The target is a PqqD family protein from an Ignavibacteria bacterium: MKLQKNLALSESGFAFHSSTGDTFLLNDTGNFILHLIQSGNNEAEILNSVIEEFDVEKNIAEKDLIDFISRIKNFNLIEAE

The starting binder is an antibody Fv: VH: EVQLVESGGGLVQPGGSLRLSCAASGFTFLLHKMSWVRQAPGKGPEWVANIKAMTGTTHYVDSVKGRFTISRDNAKNSLYLQMNSLRAEDTAVYYCARNEHPSNYFAYWGQGTLVTVSS VL: DIQMTQSPSSLSASVGDRVTVTCRASEFISDYLNWYQQKPGKAPKVLIYAADKLQSGVPSRFSGSGSGTDFTLTISSLQPEDFATYYCQQYYSYPWTFGQGTKLEIK

Predicted structure:
């Protein structure tokens, strides 16, 4: 999956959609995941990185990742497949 | 290209302090766990400390706990090692190294900065 | 702490030889072992990660094997640029530790 090309990410957890003018404030986990997506990681790679970085149990990390991807699709931050 | 450039090494007396810096470029710094690895003259490498990418969780080799503090500034793409209460056995070349995921190997190293602790 | 013991400590070999270096962990480390090459005045360079996986850009004459406590780095046909010191490193538990090295010299 890929981020929308007109989405800008900051290191501090701020995202800006240049075509709509929308802005998004991300917690540390969301910021980490969006940067992983921007760097070309697949969902399995993202899951493993989140587990290691945040010391979360695998099932919890899977649920959180699914919920997060659903939210960023709802905000049109992901390119159509 | 990935670059790691260490600075801050030098000659210091026992009990003194130094602060090492590592300037990172060519990659998304906030995604990578970072380590300091040192190598004393004629010896093998010794992992000293690491720090997680976002959470900032740290780990240290026992010989430096309470004396060394690893830190990072993701906005400045920089890694630091504050070294206090220095001892002769801390004499080494100190390398900044990027941890690769998931196998925590070091594919990218700086050129190192020399720390010499002697009277 | 997990101690990593390499053998031999030094080794003389000729170009074209097959060379084997071993690394033994004091405790079970699964396949959580990396191999590095180091030449004088340079930082270590990773060759093998996760016991048997070849790093990108490393020649296929290098291979790793082993699991548990006993690990082997093999160079199938030694080249002039392979004369260096070799280190293993475990990442199973903190503190992460390196072996003391195997120096490979020209015979």

The site is a largely helical surface where target F32, H35, L36 and F54 lie alongside the acidic E52, E53 and D55. Binder residues are marked HC (heavy chain) or LC (light chain), unmarked residues are the target's, and numbering is sequential along each chain. All structures and affinity changes here come from computation, and none has been measured.

At the start, HC L30 and HC L31 in CDR-H1 lie against the H35 region, CDR-H2 grips E53 and its neighbors, and HC K33 and HC H101 meet E52. Each design is built on and compared with the reference, the best design so far.

HC K33->E/T55->K has much lower predicted affinity. In the reference, HC K33 forms a salt bridge with E52, and HC T55 hydrogen-bonds to E53 while resting on F54. The mutant cannot be placed reliably, but a glutamate facing E52 would plausibly turn attraction into repulsion.

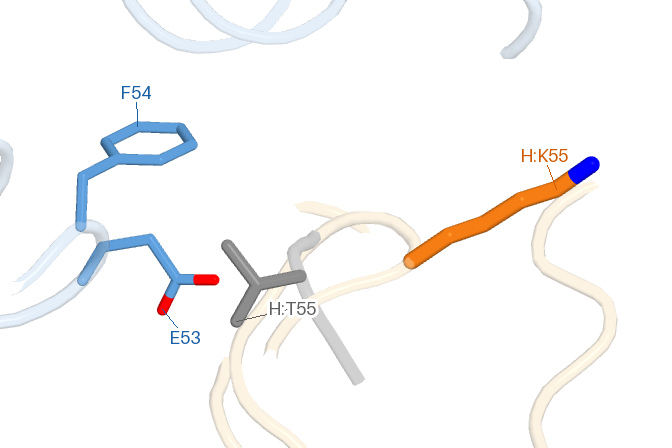
HC T55->K beside target E53 and F54, with the old side chain gray, the new one orange and target residues blue. Throughout, dashed lines are the polar contacts of just the one model drawn; the text counts only contacts that most of the models share.

With HC L31->K/K33->R/A53->S, predicted affinity is far lower. No dependable binding geometry emerges. HC L31 normally covers F32, H35 and L36, and burying a charge on that mostly nonpolar patch is a likely cost, though the other mutations may contribute.

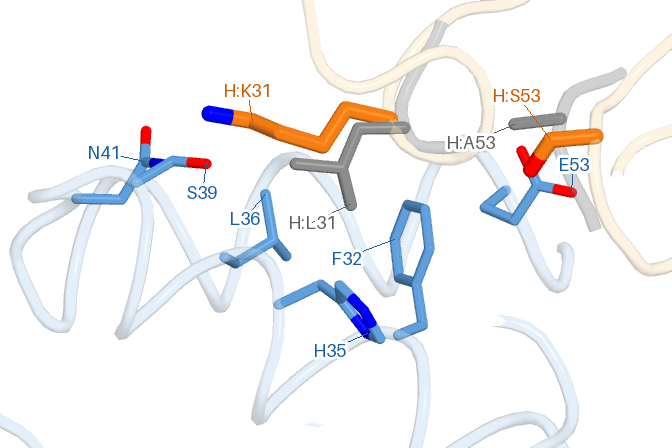
HC L31->K/A53->S laid onto the reference pose, near target F32, H35, L36 and E53.

HC L30->F/E100->Q gives higher predicted affinity and becomes the reference. The phenylalanine touches E11 and H35 as the leucine does, perhaps offering the histidine a broader face. HC position 100 has no stable target contact in either form, but removing its negative charge could help near an acidic site. The effects cannot be separated, and the gain comes despite HC M54 losing its packing against N31 and E53.

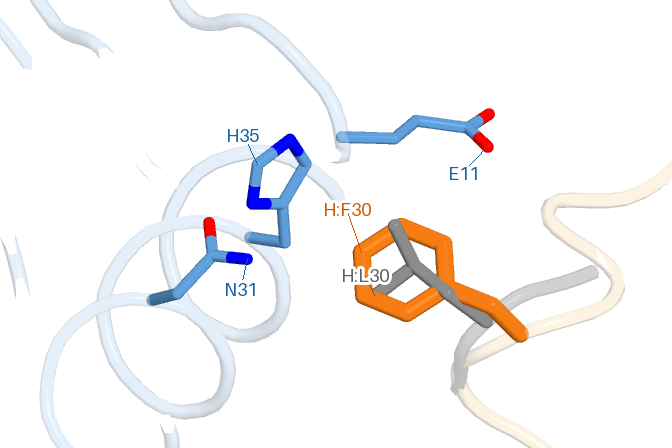
HC L30->F with target E11, N31 and H35.

For HC F30->H/K52->Y, predicted affinity is much lower. The binding mode is uncertain, but tyrosine cannot replace the salt bridge from HC K52 to D55, and histidine offers E11 and H35 a smaller, more polar ring.

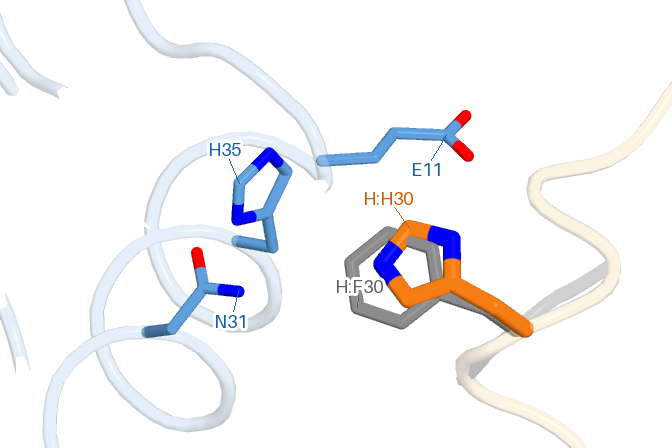
HC F30->H laid onto the reference pose, near target E11, N31 and H35.

HC K52->R/T55->R lowers predicted affinity sharply. HC R52 still pairs with D55 but loses the lysine's hydrogen bond to the E52 backbone. HC R55 touches F54 and gives up the threonine's hydrogen bonds to E53. Extra positive charge seems a poor substitute for these close polar contacts.

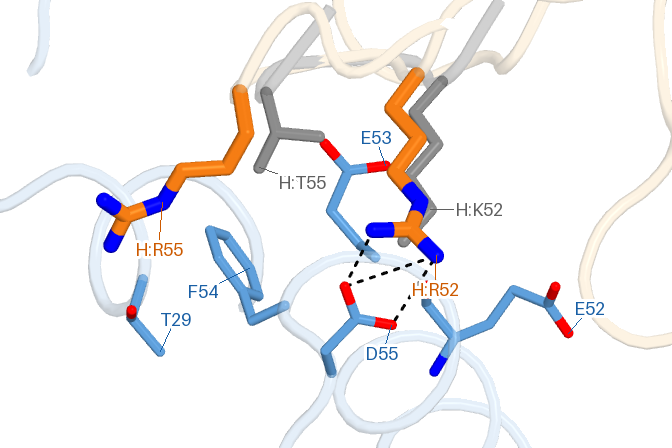
HC K52->R/T55->R with target E52, E53, F54 and D55.

HC M54->F/T55->S comes out far lower in predicted affinity. The phenylalanine keeps the methionine's contacts and adds packing against target E53 and F54. Serine retains only the backbone hydrogen bond to E53, losing the threonine's side-chain bond and packing. That loss may outweigh the added contacts, or the rigid ring may fit poorly.

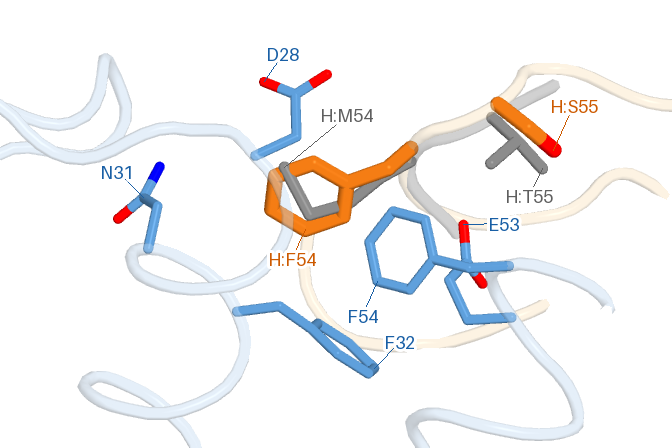
HC M54->F/T55->S with target D28, F32, E53 and F54.

With HC A53->G alone, predicted affinity is higher, and the mutation is carried forward. The backbone hydrogen bond to E53 remains, and neighboring HC M54 gains packing against E53 and F54. Dropping the methyl group probably lets CDR-H2 settle more snugly on the helix.

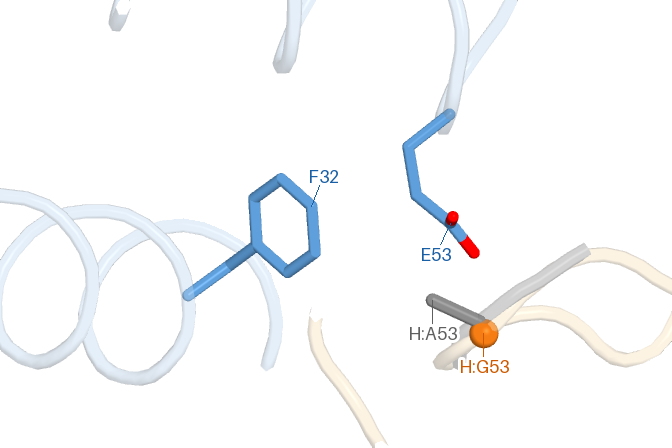
HC A53->G with target F32 and E53.

HC F30->Y/K33->Y/H101->K has much lower predicted affinity. Its pose is unresolved, so only the old contacts offer clues. HC K33 and HC H101 both touch E52, and tyrosine at HC 33 removes the charge needed for the salt bridge.

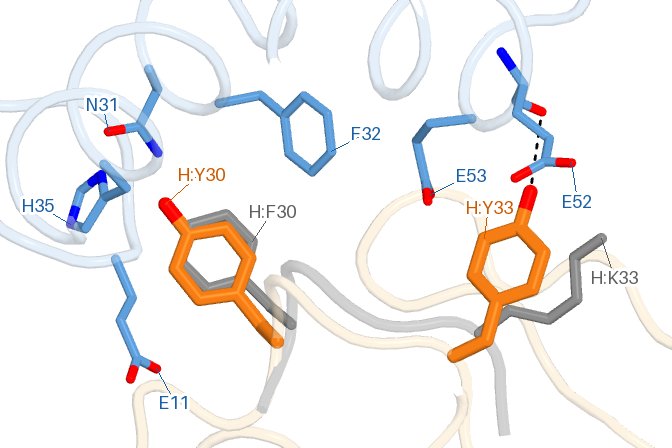
HC F30->Y/K33->Y with target E11, H35, E52 and E53.

For HC F30->Y/T55->F/N104->L, predicted affinity is again far lower, with no trustworthy pose. Phenylalanine at HC 55 adds bulk and lacks the hydroxyl that bonds to E53. HC N104 only grazes E52 in the reference, making it a less obvious cause.

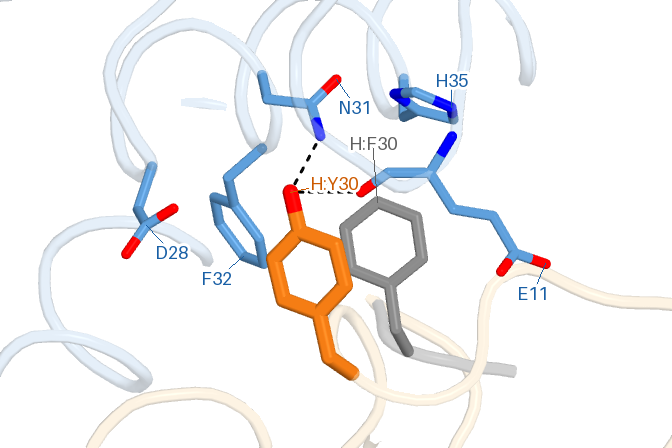
HC F30->Y with target E11, N31, F32 and H35.

HC T28->K/F30->Y/T55->K lowers predicted affinity greatly and leaves the complex poorly defined. HC T28 sits at the rim, just brushing E11 and S39, whereas HC T55 is closely engaged with E53. The added lysines apparently cannot compensate for what is disturbed, even on an acidic surface.

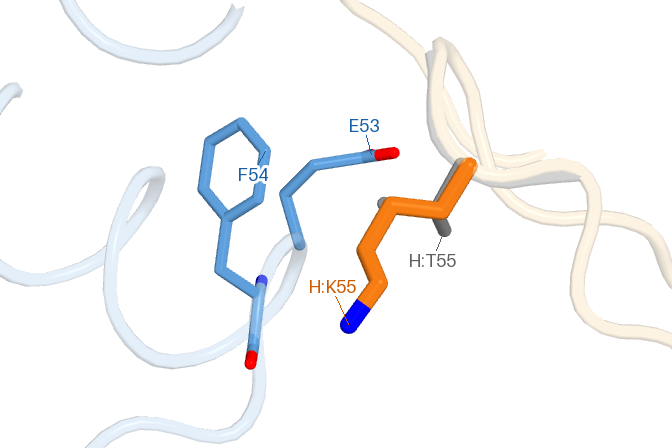
HC T55->K laid onto the reference pose, near target E53 and F54.

HC F30->Y/L31->I/K52->Y is also much lower in predicted affinity. Its contacts cannot be assigned with confidence, but it removes the charged partner of D55 and changes the branching of the side chain over F32, H35 and L36. Tyrosine at HC 30 has appeared only alongside other mutations, so its own effect is unknown.

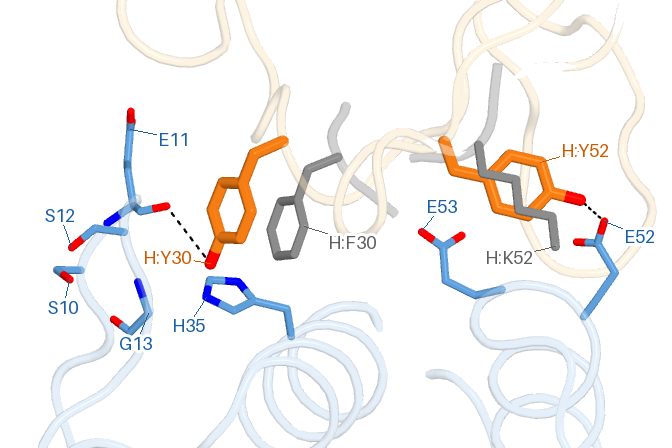
HC F30->Y/K52->Y with target E11, H35, E52 and E53.

Combining HC H101->R/P102->V with LC Y91->I gives higher predicted affinity, and all three enter the reference. Where the histidine leans on E52, the longer arginine lies against L36 and hydrogen-bonds to N41 and S49. HC V102 touches N48 and makes a backbone hydrogen bond to E52, plausibly through the amide hydrogen that proline lacks. HC N104 also gains a hydrogen bond to E52, while HC K33 loses its packing there. LC position 91 has no lasting target contact before or after, so CDR-H3 is the likelier source of the gain.

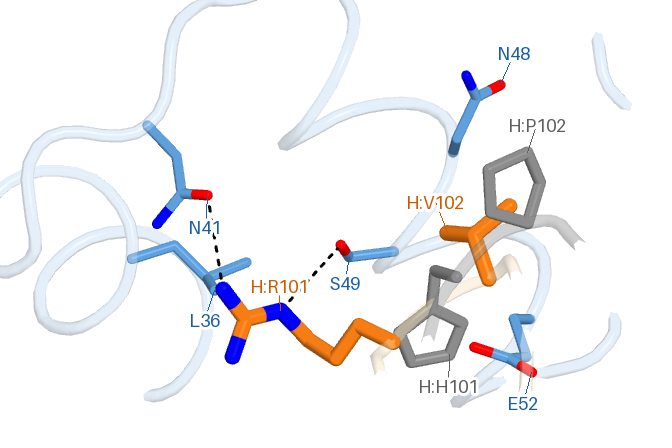
HC H101->R/P102->V with target L36, N41, N48, S49 and E52.

HC L31->F on its own makes predicted affinity much lower. The ring keeps H35 and L36 and reaches S39, but loses F32, and HC T55 loses a hydrogen bond to the E53 backbone. Both residues are hydrophobic, so the patch appears to select for leucine's shape.

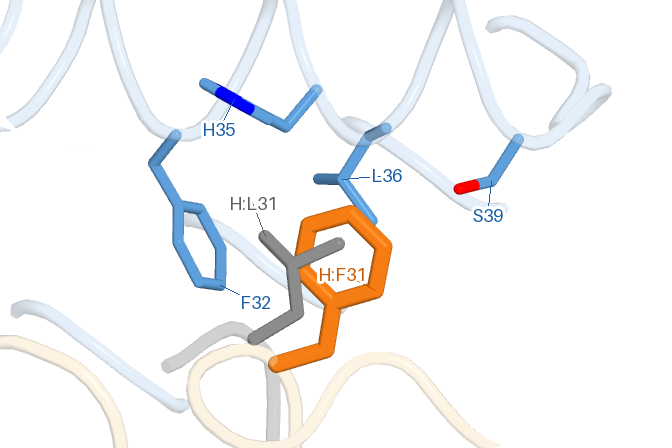
HC L31->F with target F32, H35, L36 and S39.

With HC K33->R/T55->V/R101->N, predicted affinity is lower. HC R33 preserves the E52 salt bridge, and HC V55 packs like threonine but cannot make its side-chain hydrogen bonds. The shorter HC N101 bonds to S49 without reaching L36 or N41, and HC V102 loses its bond to E52. The cost may be spread across CDR-H2 and CDR-H3.

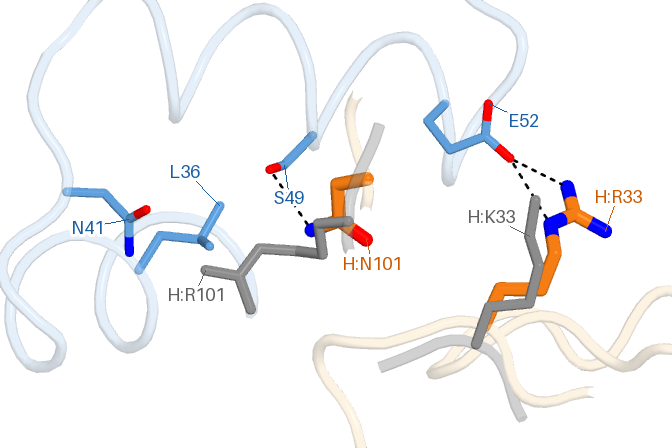
HC K33->R/R101->N with target L36, N41, S49 and E52.

HC T55->I/R101->E has far lower predicted affinity. Isoleucine keeps the packing against E53 and F54 but has no hydroxyl. The glutamate merely rests on S49, HC V102 loses its bond to E52, and HC F30 loses contact with F32. A negative charge near E52 may explain why the drop is so large.

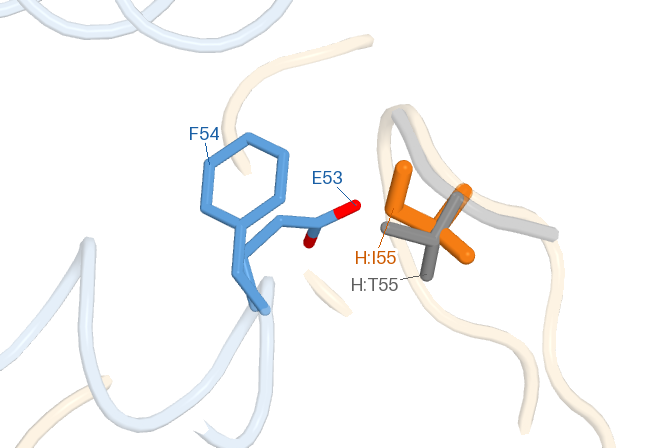
HC T55->I with target E53 and F54.

For HC G53->A/R101->N/V102->P, predicted affinity is lower. HC N101 scarcely reaches S49, and the proline touches N48 but loses the backbone bond to E52. With alanine restored, HC M54 no longer packs against E53 and HC K52 loses its bond to that residue's backbone, consistent with glycine allowing a closer fit.

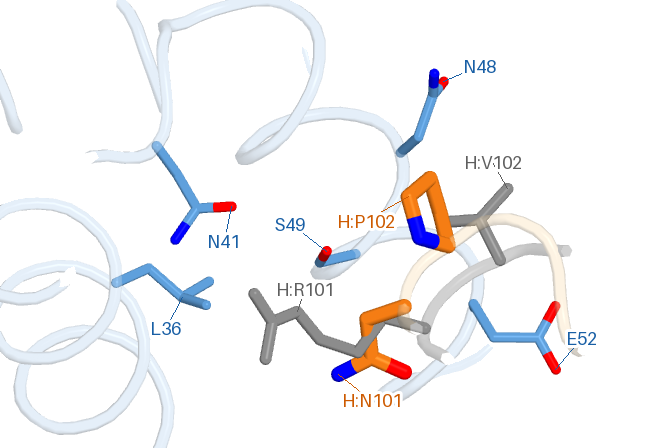
HC R101->N/V102->P with target L36, N41, N48, S49 and E52.

The best design overall carries HC L30->F/A53->G/E100->Q/H101->R/P102->V and LC Y91->I. Its predicted affinity is much higher than the starting binder's, and its interface is modelled with confidence.

Its sequence is: VH: EVQLVESGGGLVQPGGSLRLSCAASGFTFFLHKMSWVRQAPGKGPEWVANIKGMTGTTHYVDSVKGRFTISRDNAKNSLYLQMNSLRAEDTAVYYCARNQRVSNYFAYWGQGTLVTVSS VL: DIQMTQSPSSLSASVGDRVTVTCRASEFISDYLNWYQQKPGKAPKVLIYAADKLQSGVPSRFSGSGSGTDFTLTISSLQPEDFATYYCQQIYSYPWTFGQGTKLEIK

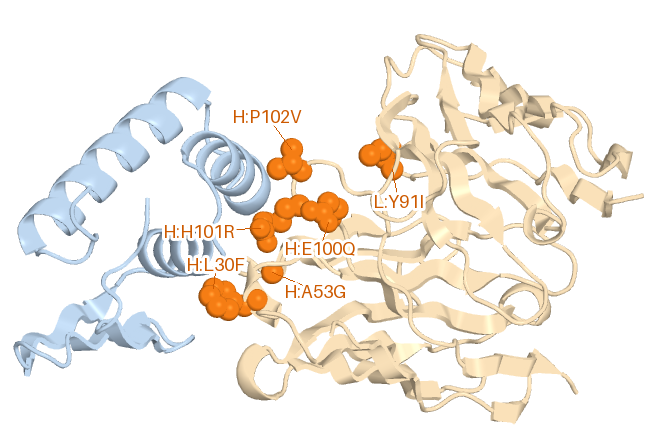
The final complex, with the target pale blue, the binder pale orange and side chains that differ from the start as orange spheres.

The predictions favor an interface carried by the heavy-chain loops. In CDR-H1, they favor leucine at HC 31 over F32, H35 and L36, phenylalanine beside it at HC 30, and a positive charge at HC 33 for E52. In CDR-H2, the preferred set is lysine at HC 52 for D55, glycine at HC 53, flexible methionine at HC 54, and threonine at HC 55, which both packs and hydrogen-bonds at E53. In CDR-H3, it is a long hydrogen-bond donor, arginine, at HC 101 for N41 and S49, with a free backbone amide at HC 102 and asparagine at HC 104 for E52.

Only the preferences at HC 31 and HC 53 rest on single mutations, and the others are inferred from combinations and contacts. On that evidence, the predictions disfavor a ring or a charge at HC 31, losing either salt bridge, acidic residues facing the E52 region, and replacing HC T55, even with a positive residue that seems to complement the target.